Designing a minibinder against a bacterial HPt domain-containing protein

Target sequence: MITDNDMPQGKKIIIRVDSDLEDLIPGFLENRRRDITAIFEALERSDYDYIAGTGHTMKGVGGGYGFDAITDIGGSIEAAAQQKDPVKIKHCLDELSNYLQCIEIVFEPG

Starting binder sequence: SKVAKLWAQFFKGMDEENLRMAFDSIDLMAKLIAKYGGKLSDKEIVQKGVKVMKKKYPNSSEELFESMLMLAAVLLHKTYAELAAQ

This is the structural model for those sequences.
């Protein structure tokens, strides 16, 4: 029976994080999952200011935890929102969703 | 050093606006740790700092400041420990 195997079977992305940051990581990742839902909702009401602000936050926080891809995706979301480009924003959300499904975090002593 | 690498990682990818807020967050967190360290937890100190940062930067999210201040707290503690070991 394979009902518990609902996760994507794609390539794993290894993220090495200093173990002193370990307690911060679950909340950080949960915020990124909430961002995906919140940006889709903001698109329905054309709230590009909210989307740009959320992208700006991702850009500002991603590097500190070692998630360079989140920094890059956040910058792309911010830029796409400034251009009011919903197609590009949706593409960025697909990238973020896939990234979050594919990461595996390894905590290392600093 | 390992701490220097973490500081570099903290600033990586930031634009000018984020860098300004990050430097303000580090300065504020250092001052708040000096004032409340040993009396309040880092999380409690960070919440005081978020209120200050939101007043200065009302258009930026509370999560941005919470993240910057908590990362600053971790890095400042590691920095102080490294200096104390010299």
């Amino acid at each position: 029976m394979i009902t518990d195997n609902d996760m994507p079977q794609g390539k794993k992305i290894i993220i090495r994080v200093d173990s002193d940051l370990e307690d911060l990581i679950p909340g950080f990742l949960e915020n990124r999952r909430r961002d995906i839902t919140a940006i889709f909702e903001a698109l329905e009401r054309s709230d590009y200011d909210y989307i740009a602000g959320t992208g700006h936050t991702m850009k500002g926080v991603g590097g500190g935890y070692g998630f360079d891809a989140i920094t890059d995706i956040g910058g792309s979301i911010e830029a796409a929102a400034q251009q009011k480009d919903p197609v590009k924003i949706k593409h960025c959300l697909d990238e973020l969703s896939n990234y979050l499904q594919c990461i595996e975090i390894v905590f290392e002593p600093g | 050093s390992k701490v220097a690498k973490l500081w570099a990682q903290f600033f990586k990818g930031m634009d000018e606006e984020n860098l300004r807020m990050a430097f303000d967050s580090i300065d504020l967190m250092a001052k708040l740790i000096a004032k409340y360290g040993g009396k309040l937890s880092d999380k409690e100190i960070v919440q005081k700092g978020v209120k200050v940062m939101k007043k200065k930067y009302p258009n930026s999210s509370e999560e941005l400041f919470e993240s910057m201040l908590m990362l600053a707290a971790v890095l400042l503690h590691k920095t102080y420990a490294e200096l104390a070991a010299q």

No binding was measured; every structure and outcome here is the output of a structure prediction model.

1. The starting binder is the first reference, the best design so far against which a substitution is judged. What happens with histidine in place of its Lys12, a loop residue that packs against the target's Asp68 and forms a salt bridge with it? Result: By the model, the design is about as likely to bind as the reference, so lysine stays. His12 only grazes the target's Gly63 and Asp68, which suggests that the lost salt bridge contributes little.

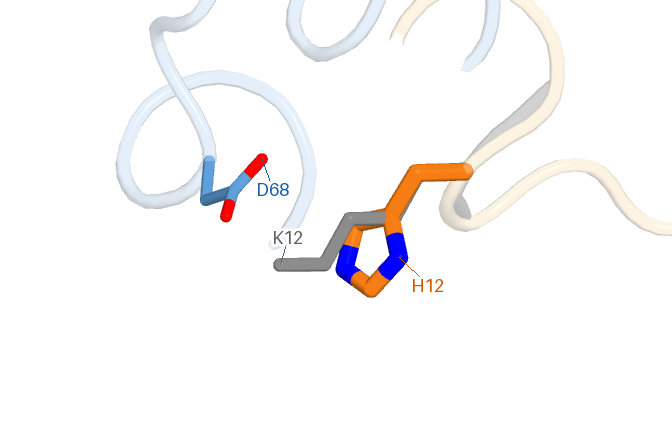
Histidine (orange) in place of the binder's Lys12 (gray), with the target's Asp68 (blue). Each close-up shows one of several predicted models, with close polar atoms joined by dashes; the discussion ignores those that don't recur across predictions.

2. Phe10, in the binder's first helix, just brushes the target's Gly64. What does tyrosine in its place do? Result: The predicted chance of binding is essentially unchanged, and phenylalanine is kept. Tyr10 is just as marginal a neighbor of Gly64, so the added hydroxyl appears to find no partner on the target. The binder's Leu6 stops packing against the target's Asp18, at no evident cost.

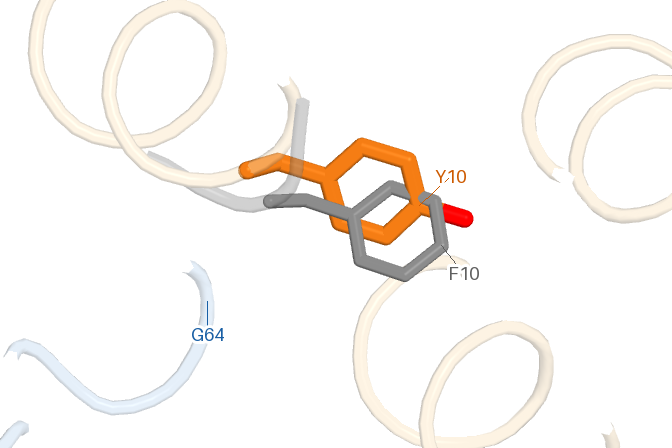
Tyrosine in place of Phe10, with the target's Gly64.

3. In the binder's fourth helix, Met70 rests against the target's Leu24. How does isoleucine in place of Met70 fare? Result: The model finds it neither more nor less likely to bind, and the reference stands. Ile70 also packs against Leu24. This nonpolar contact seems to be served equally by a flexible side chain and a branched one.

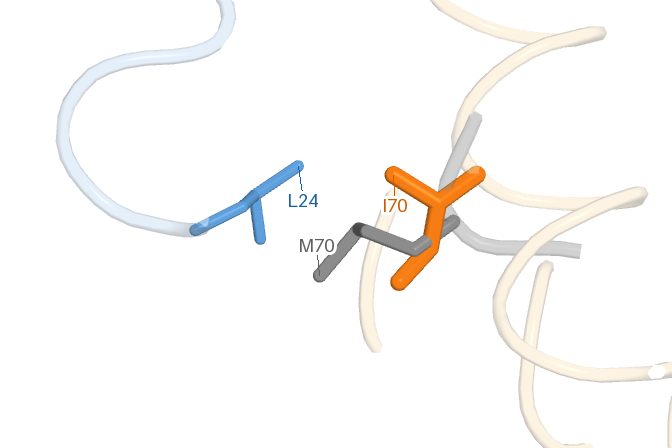
Isoleucine in place of Met70, with the target's Leu24.

4. What about histidine in place of Met14, a binder loop residue that hardly reaches the target's Gly60? Result: This design is more likely to bind, by the model, and becomes the reference. His14 packs against Gly60, while the binder's Gln9 gains packing against the target's Gly64 and its Ser61 against the target's Thr57. Glycine has no side chain and leaves the helix backbone exposed, so a flat ring may settle there better than methionine does.

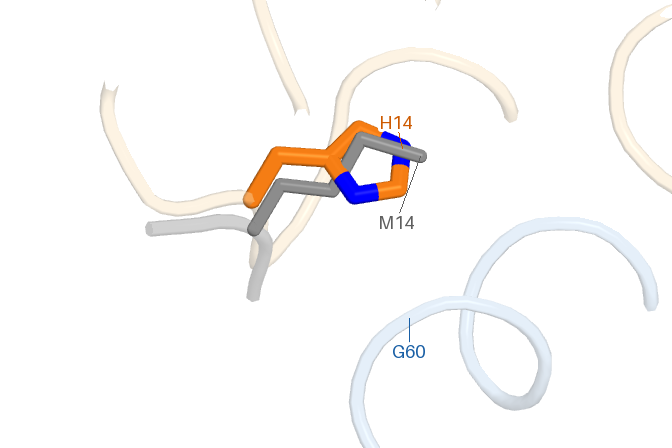
Histidine in place of Met14, with the target's Gly60.

5. Asn18, in the binder's second helix, hydrogen bonds to the target's His56. What follows from glutamine in its place, the same amide on a longer arm? Result: Binding is predicted to be about as likely as before, so asparagine remains. Gln18 packs against His56 and hydrogen bonds to both its side chain and its backbone. The binder's Asp15 also bonds to His56, but comes near the like charge of the target's Glu78. Gains and costs may simply cancel.

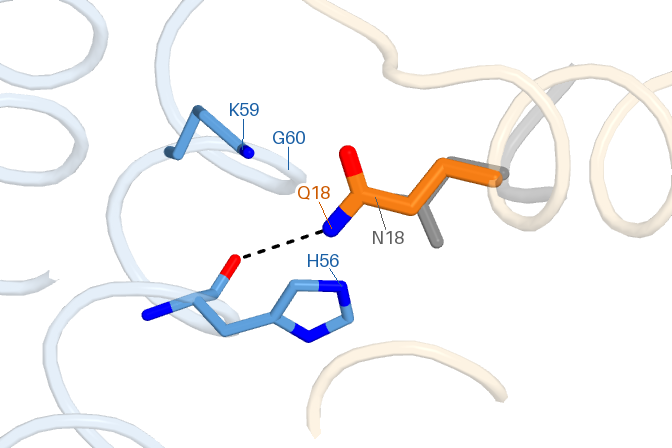
Glutamine in place of Asn18, with the target's His56, Lys59 and Gly60.

6. Glu63, in the binder's fourth helix, packs against the target's Asn31 and Thr57, hydrogen bonds to Asn31 and forms a salt bridge with Arg32. What is the effect of lysine in place of Glu63? Result: The design is far less likely to bind, by the model, and is discarded. No reliable pose emerges, so there are no new contacts to read. A plausible cause is that the substitution both breaks the salt bridge and brings a positive charge near the target's Arg32 and Arg34.

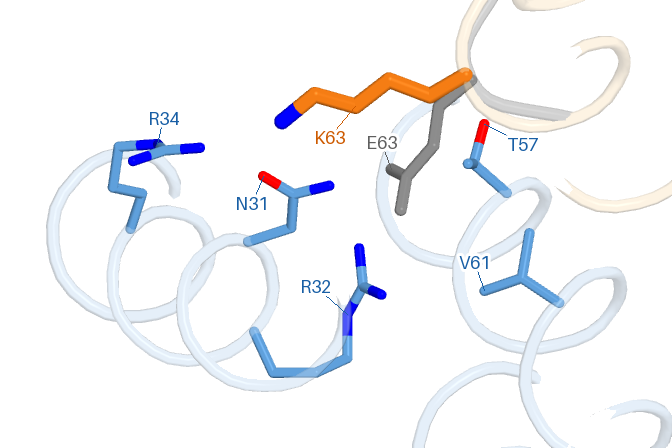
Lysine in place of Glu63, laid onto the reference pose, with the target's Asn31, Arg32, Arg34, Thr57 and Val61.

7. Further along that helix, the binder's Leu71 nestles against the target's Leu21, Gly64 and Tyr65. What does the model make of tyrosine in place of Leu71? Result: It rates the design much less likely to bind, and leucine stays. Tyr71 packs against Leu21 and Gly64 and hydrogen bonds to the Gly64 backbone, but leaves Tyr65. The binder's Ser67 trades its hydrogen bond to Tyr65 for packing, and its Gln9 no longer packs against Gly64. The site seems to suit the size and shape of leucine, and a new hydrogen bond does not make up for a poorer fit.

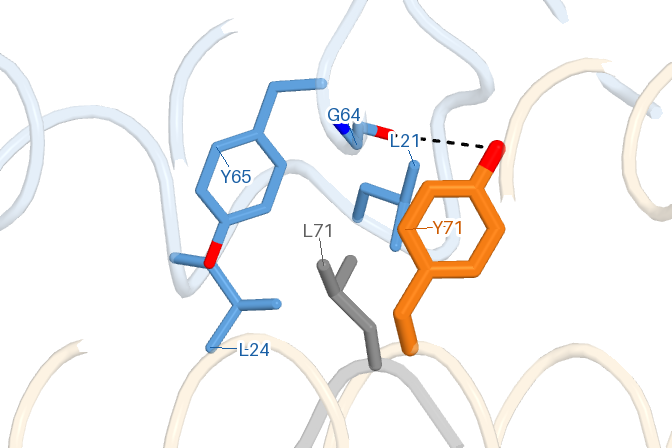
Tyrosine in place of Leu71, with the target's Leu21, Leu24, Gly64 and Tyr65.

8. The binder's Lys78, also in the fourth helix, forms salt bridges with the target's Asp18 and Asp20 and packs against the latter. Does arginine in its place make a difference? Result: The predicted likelihood of binding holds level, and lysine is retained. Arg78 keeps the salt bridges but not the packing. Either positive side chain appears to suit this acidic patch.

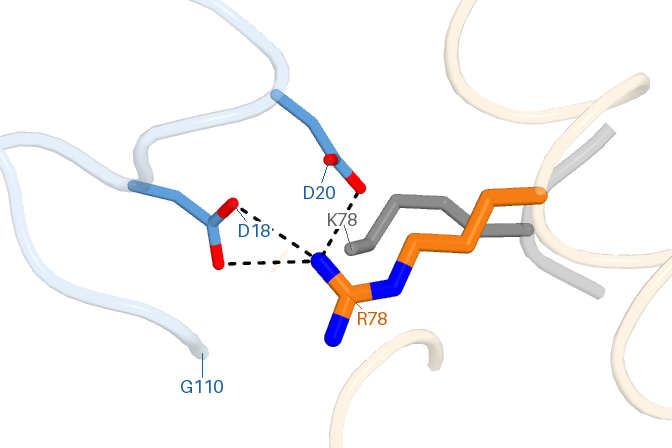
Arginine in place of Lys78, with the target's Asp18, Asp20 and Gly110.

9. In the current reference, the binder's loop residue Asp15 only skims the target's His56 and Lys59. What comes of histidine in place of Asp15? Result: The design is as likely to bind as the reference, by the model, and is not carried forward. His15 makes no lasting contact with the target. There was probably little to lose here.

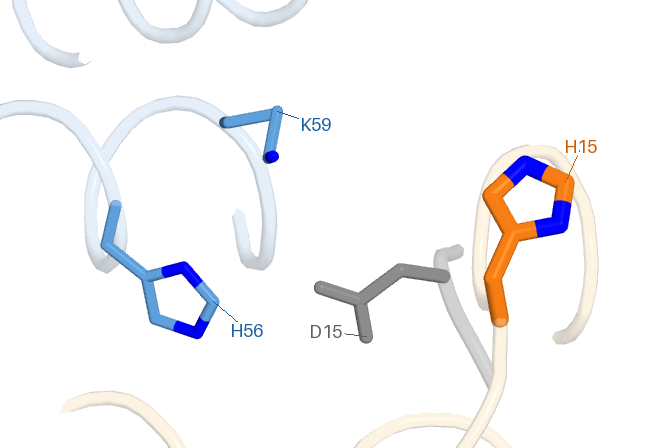
Histidine in place of Asp15, with the target's His56 and Lys59.

10. Ser67, in the binder's fourth helix, packs against the target's Val61 and hydrogen bonds to its Tyr65. What happens with aspartate in place of Ser67? Result: By the model, the design is far more likely to bind, and it becomes the reference. The binder shifts on the target. Asp67 forms a salt bridge with Arg32, hydrogen bonds to Asn31 and packs against Phe28, Asn31 and Tyr65, while its backbone hydrogen bonds to Tyr65. Elsewhere the binder's Asn18, Met21 and Asn59 gain packing against the target's His56, Thr57 and Asp49, respectively, and its Ser61 lets go of Thr57. A short acidic side chain paired with Arg32 probably anchors the new pose, though the gain may be spread across the rearranged interface.

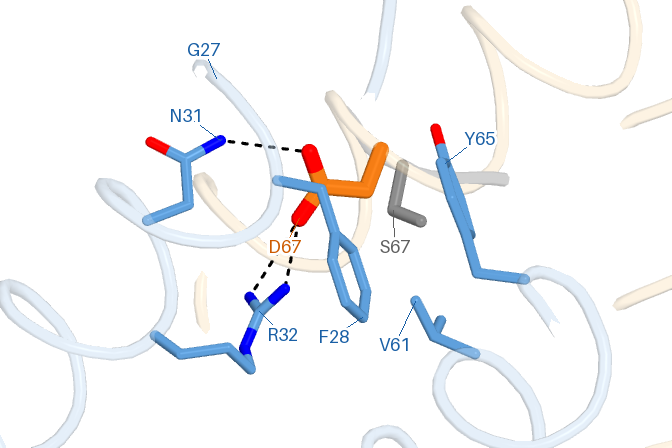
Aspartate in place of Ser67, with the old binder laid onto the new pose and the target's Gly27, Phe28, Asn31, Arg32, Val61 and Tyr65 drawn.

11. The binder's Asp67 now engages the target's Phe28, Asn31, Arg32 and Tyr65. How does proline in its place fare? Result: Binding becomes far less likely in the model, which cannot place the binder with confidence, so aspartate stays. Proline offers no charge for Arg32, and its ring, which leaves no backbone amide hydrogen, tends to disrupt a helix. Either effect could contribute.

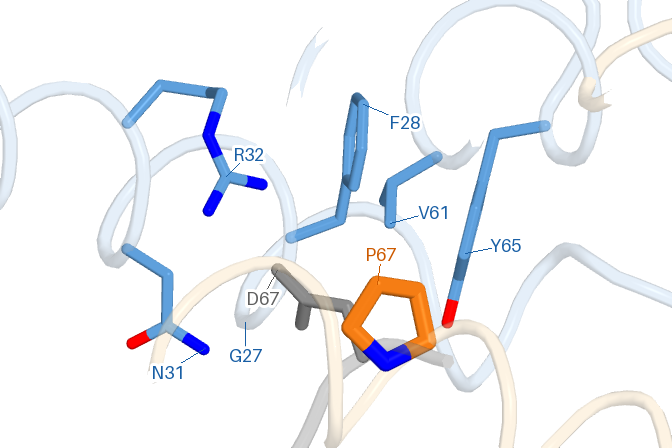
Proline in place of Asp67, laid onto the reference pose, with the target's Gly27, Phe28, Asn31, Arg32, Val61 and Tyr65.

12. Asn59, in a binder loop, packs against the target's Asp49 and shares a backbone-to-backbone hydrogen bond with its Thr54. What does tyrosine in place of Asn59 change? Result: The model sees no real change in the chance of binding, and asparagine is kept. Tyr59 preserves both interactions. A bond between backbones needs no particular side chain, which may explain the tolerance.

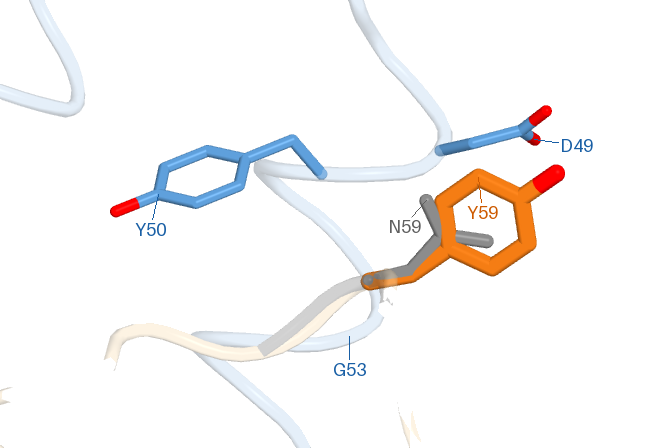
Tyrosine in place of Asn59, with the target's Asp49, Tyr50 and Gly53.

13. In the shifted pose, Leu64 of the binder's fourth helix lies among the target's Arg32, Thr54, Thr57, Met58 and Val61. What about the smaller valine in its place? Result: The design is about equally likely to bind, by the model, and leucine remains. Val64 reaches only Thr57 and Met58, but the binder's Ser61 gains packing against the target's Tyr50, and its Asp67 against the target's Val61. These neighbors may compensate for what valine gives up.

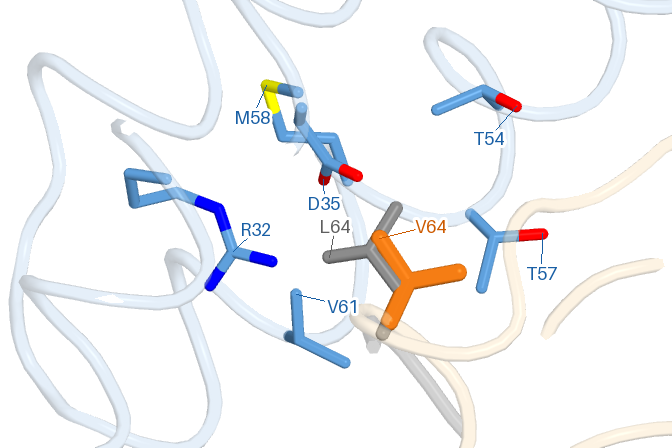
Valine in place of Leu64, with the target's Arg32, Asp35, Thr54, Thr57, Met58 and Val61.

14. The binder's Val74, in the same helix, leans on the target's Leu24. What is the effect of threonine in place of Val74, similar in shape but carrying a hydroxyl? Result: The predicted odds of binding scarcely move, and the reference stands. Thr74 still packs against Leu24, suggesting that this contact can accept some polarity when the shape is preserved.

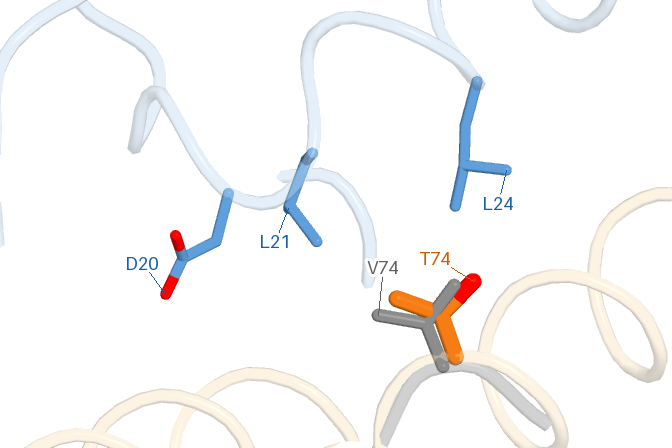
Threonine in place of Val74, with the target's Asp20, Leu21 and Leu24.

15. The binder's Glu63 now packs against the target's Asn31 and Arg34, bonds to Asn31 through its backbone and sits near the like charge of Asp35. What follows from tyrosine in its place? Result: By the model, the design is no more or less likely to bind, and glutamate stays. Tyr63 keeps the packing and the backbone bond without the charge repulsion. With Asp67 now paired with the target's Arg32, position 63 appears not to need an acid. The lysine of design 6 differed in both its positive charge and the pose it was tested in.

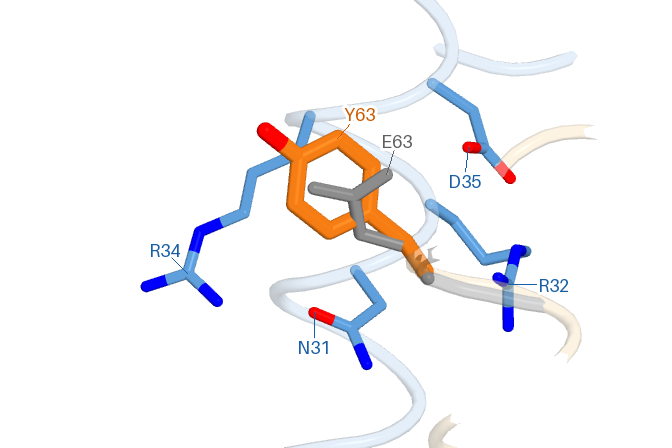
Tyrosine in place of Glu63, with the target's Asn31, Arg32, Arg34 and Asp35.

16. At the start of the binder's first helix, Lys2 forms a salt bridge with the target's Asp20 and packs against its Gly110. How does arginine in place of Lys2 do? Result: Binding is about as likely as with the reference, by the model, so lysine is retained. Arg2 has no persistent contact with the target, which implies that these interactions at the end of the chain carry little weight.

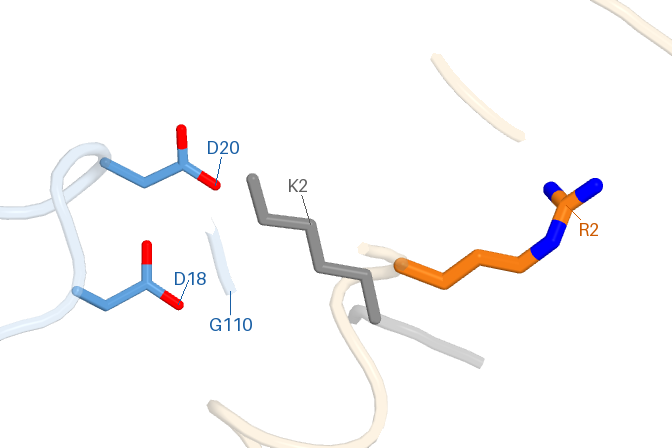
Arginine in place of Lys2, with the target's Asp18, Asp20 and Gly110.

17. The binder's Phe10 lies at the fringe of the target's Gly60 and Gly64. What happens with leucine in its place? Result: The model rates the two designs about equally likely to bind, and phenylalanine stays. Leu10 only brushes Gly64, so an aromatic ring seems unnecessary here. The salt bridge between the binder's Lys12 and the target's Asp68 disappears without apparent harm, as in design 1.

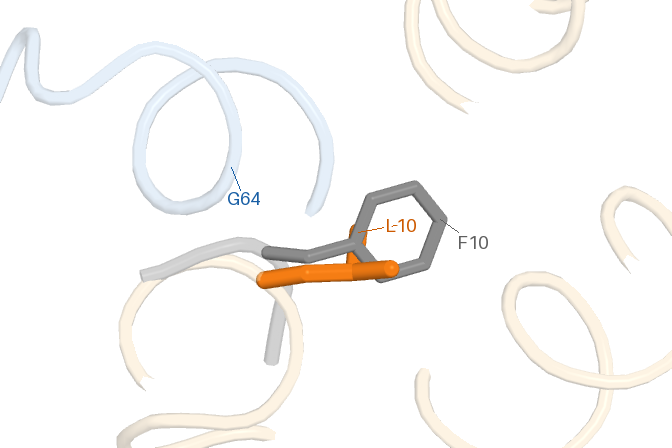
Leucine in place of Phe10, with the target's Gly64.

18. In the present pose, the binder's Leu71 packs against the target's Leu21, Leu24, Gly64 and Tyr65. What comes of proline in place of Leu71? Result: The design is less likely to bind, by the model, and is set aside. Pro71 holds on to Leu24 and Tyr65 but loses Leu21 and Gly64, and the binder's Val74 comes away from Leu24. Like tyrosine, proline probably fits this site less well than leucine, and it may also bend the helix.

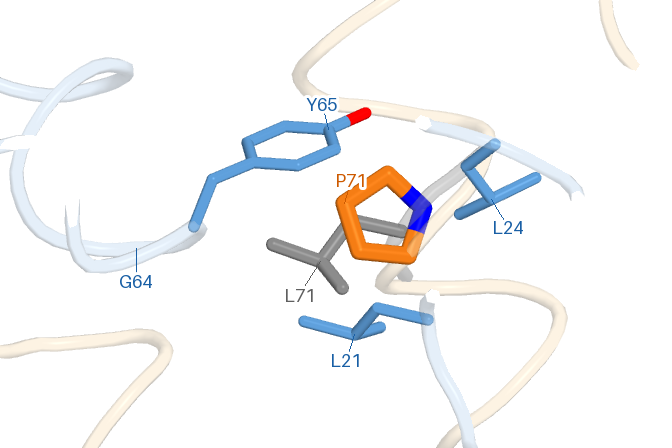
Proline in place of Leu71, with the target's Leu21, Leu24, Gly64 and Tyr65.

19. What does tryptophan do in place of the binder's Phe10, which makes only glancing contact with the target's Gly60 and Gly64? Result: It leaves the predicted chance of binding about where it was, and the reference stands. Trp10 packs against Gly64 and the binder's Asn18 against Gly60, while the salt bridge from its Lys12 to the target's Asp68 is lost. Together with tyrosine and leucine, this suggests that position 10 accepts a range of bulky, largely nonpolar side chains.

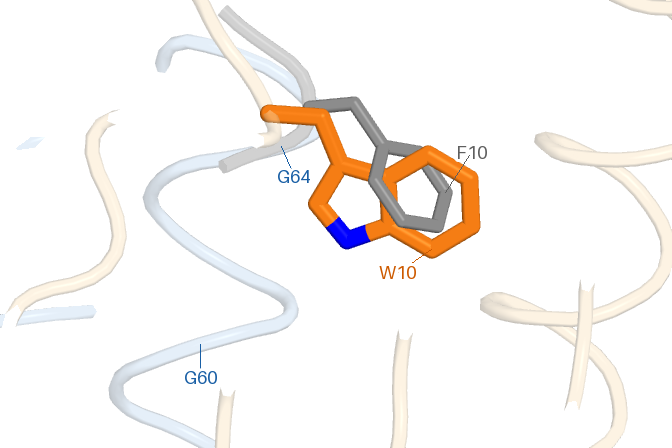
Tryptophan in place of Phe10, with the target's Gly60 and Gly64.

The best design overall is design 10, which carries histidine in place of Met14 and aspartate in place of Ser67. By the model, it is far more likely to bind than the starting binder, and its interface is predicted with confidence.

Final binder sequence: SKVAKLWAQFFKGHDEENLRMAFDSIDLMAKLIAKYGGKLSDKEIVQKGVKVMKKKYPNSSEELFEDMLMLAAVLLHKTYAELAAQ

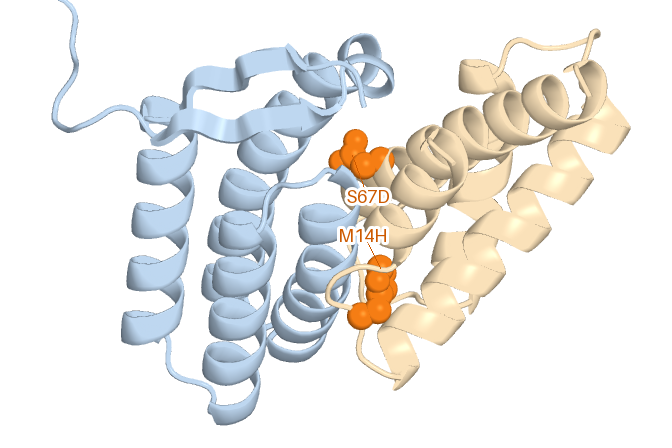
The whole final complex, with the target in pale blue, the binder in pale orange and the side chains that differ from the start as orange spheres.

What does this target want from a binder? The predictions favor an interface carried by the binder's fourth helix. At position 67 they favor aspartate, which pairs with the target's Arg32 and hydrogen bonds to its Asn31. At position 71 they favor leucine, fitted against the target's Leu21, Leu24, Gly64 and Tyr65. Away from that helix, they prefer histidine to methionine at position 14, lying against the target's Gly60.

The supporting positions allow more choice. The model accepts leucine or valine at binder position 64, methionine or isoleucine at 70, valine or threonine at 74, and either lysine or arginine at 78, facing the target's acidic patch. The substitutions tried at binder positions 2, 10, 12, 15, 18 and 59 make little predicted difference, even when they add contacts.

The predictions argue against proline at binder positions 67 and 71, tyrosine at 71, and lysine at 63 near the target's arginines, though that lysine and that tyrosine were tried only before the pose shifted.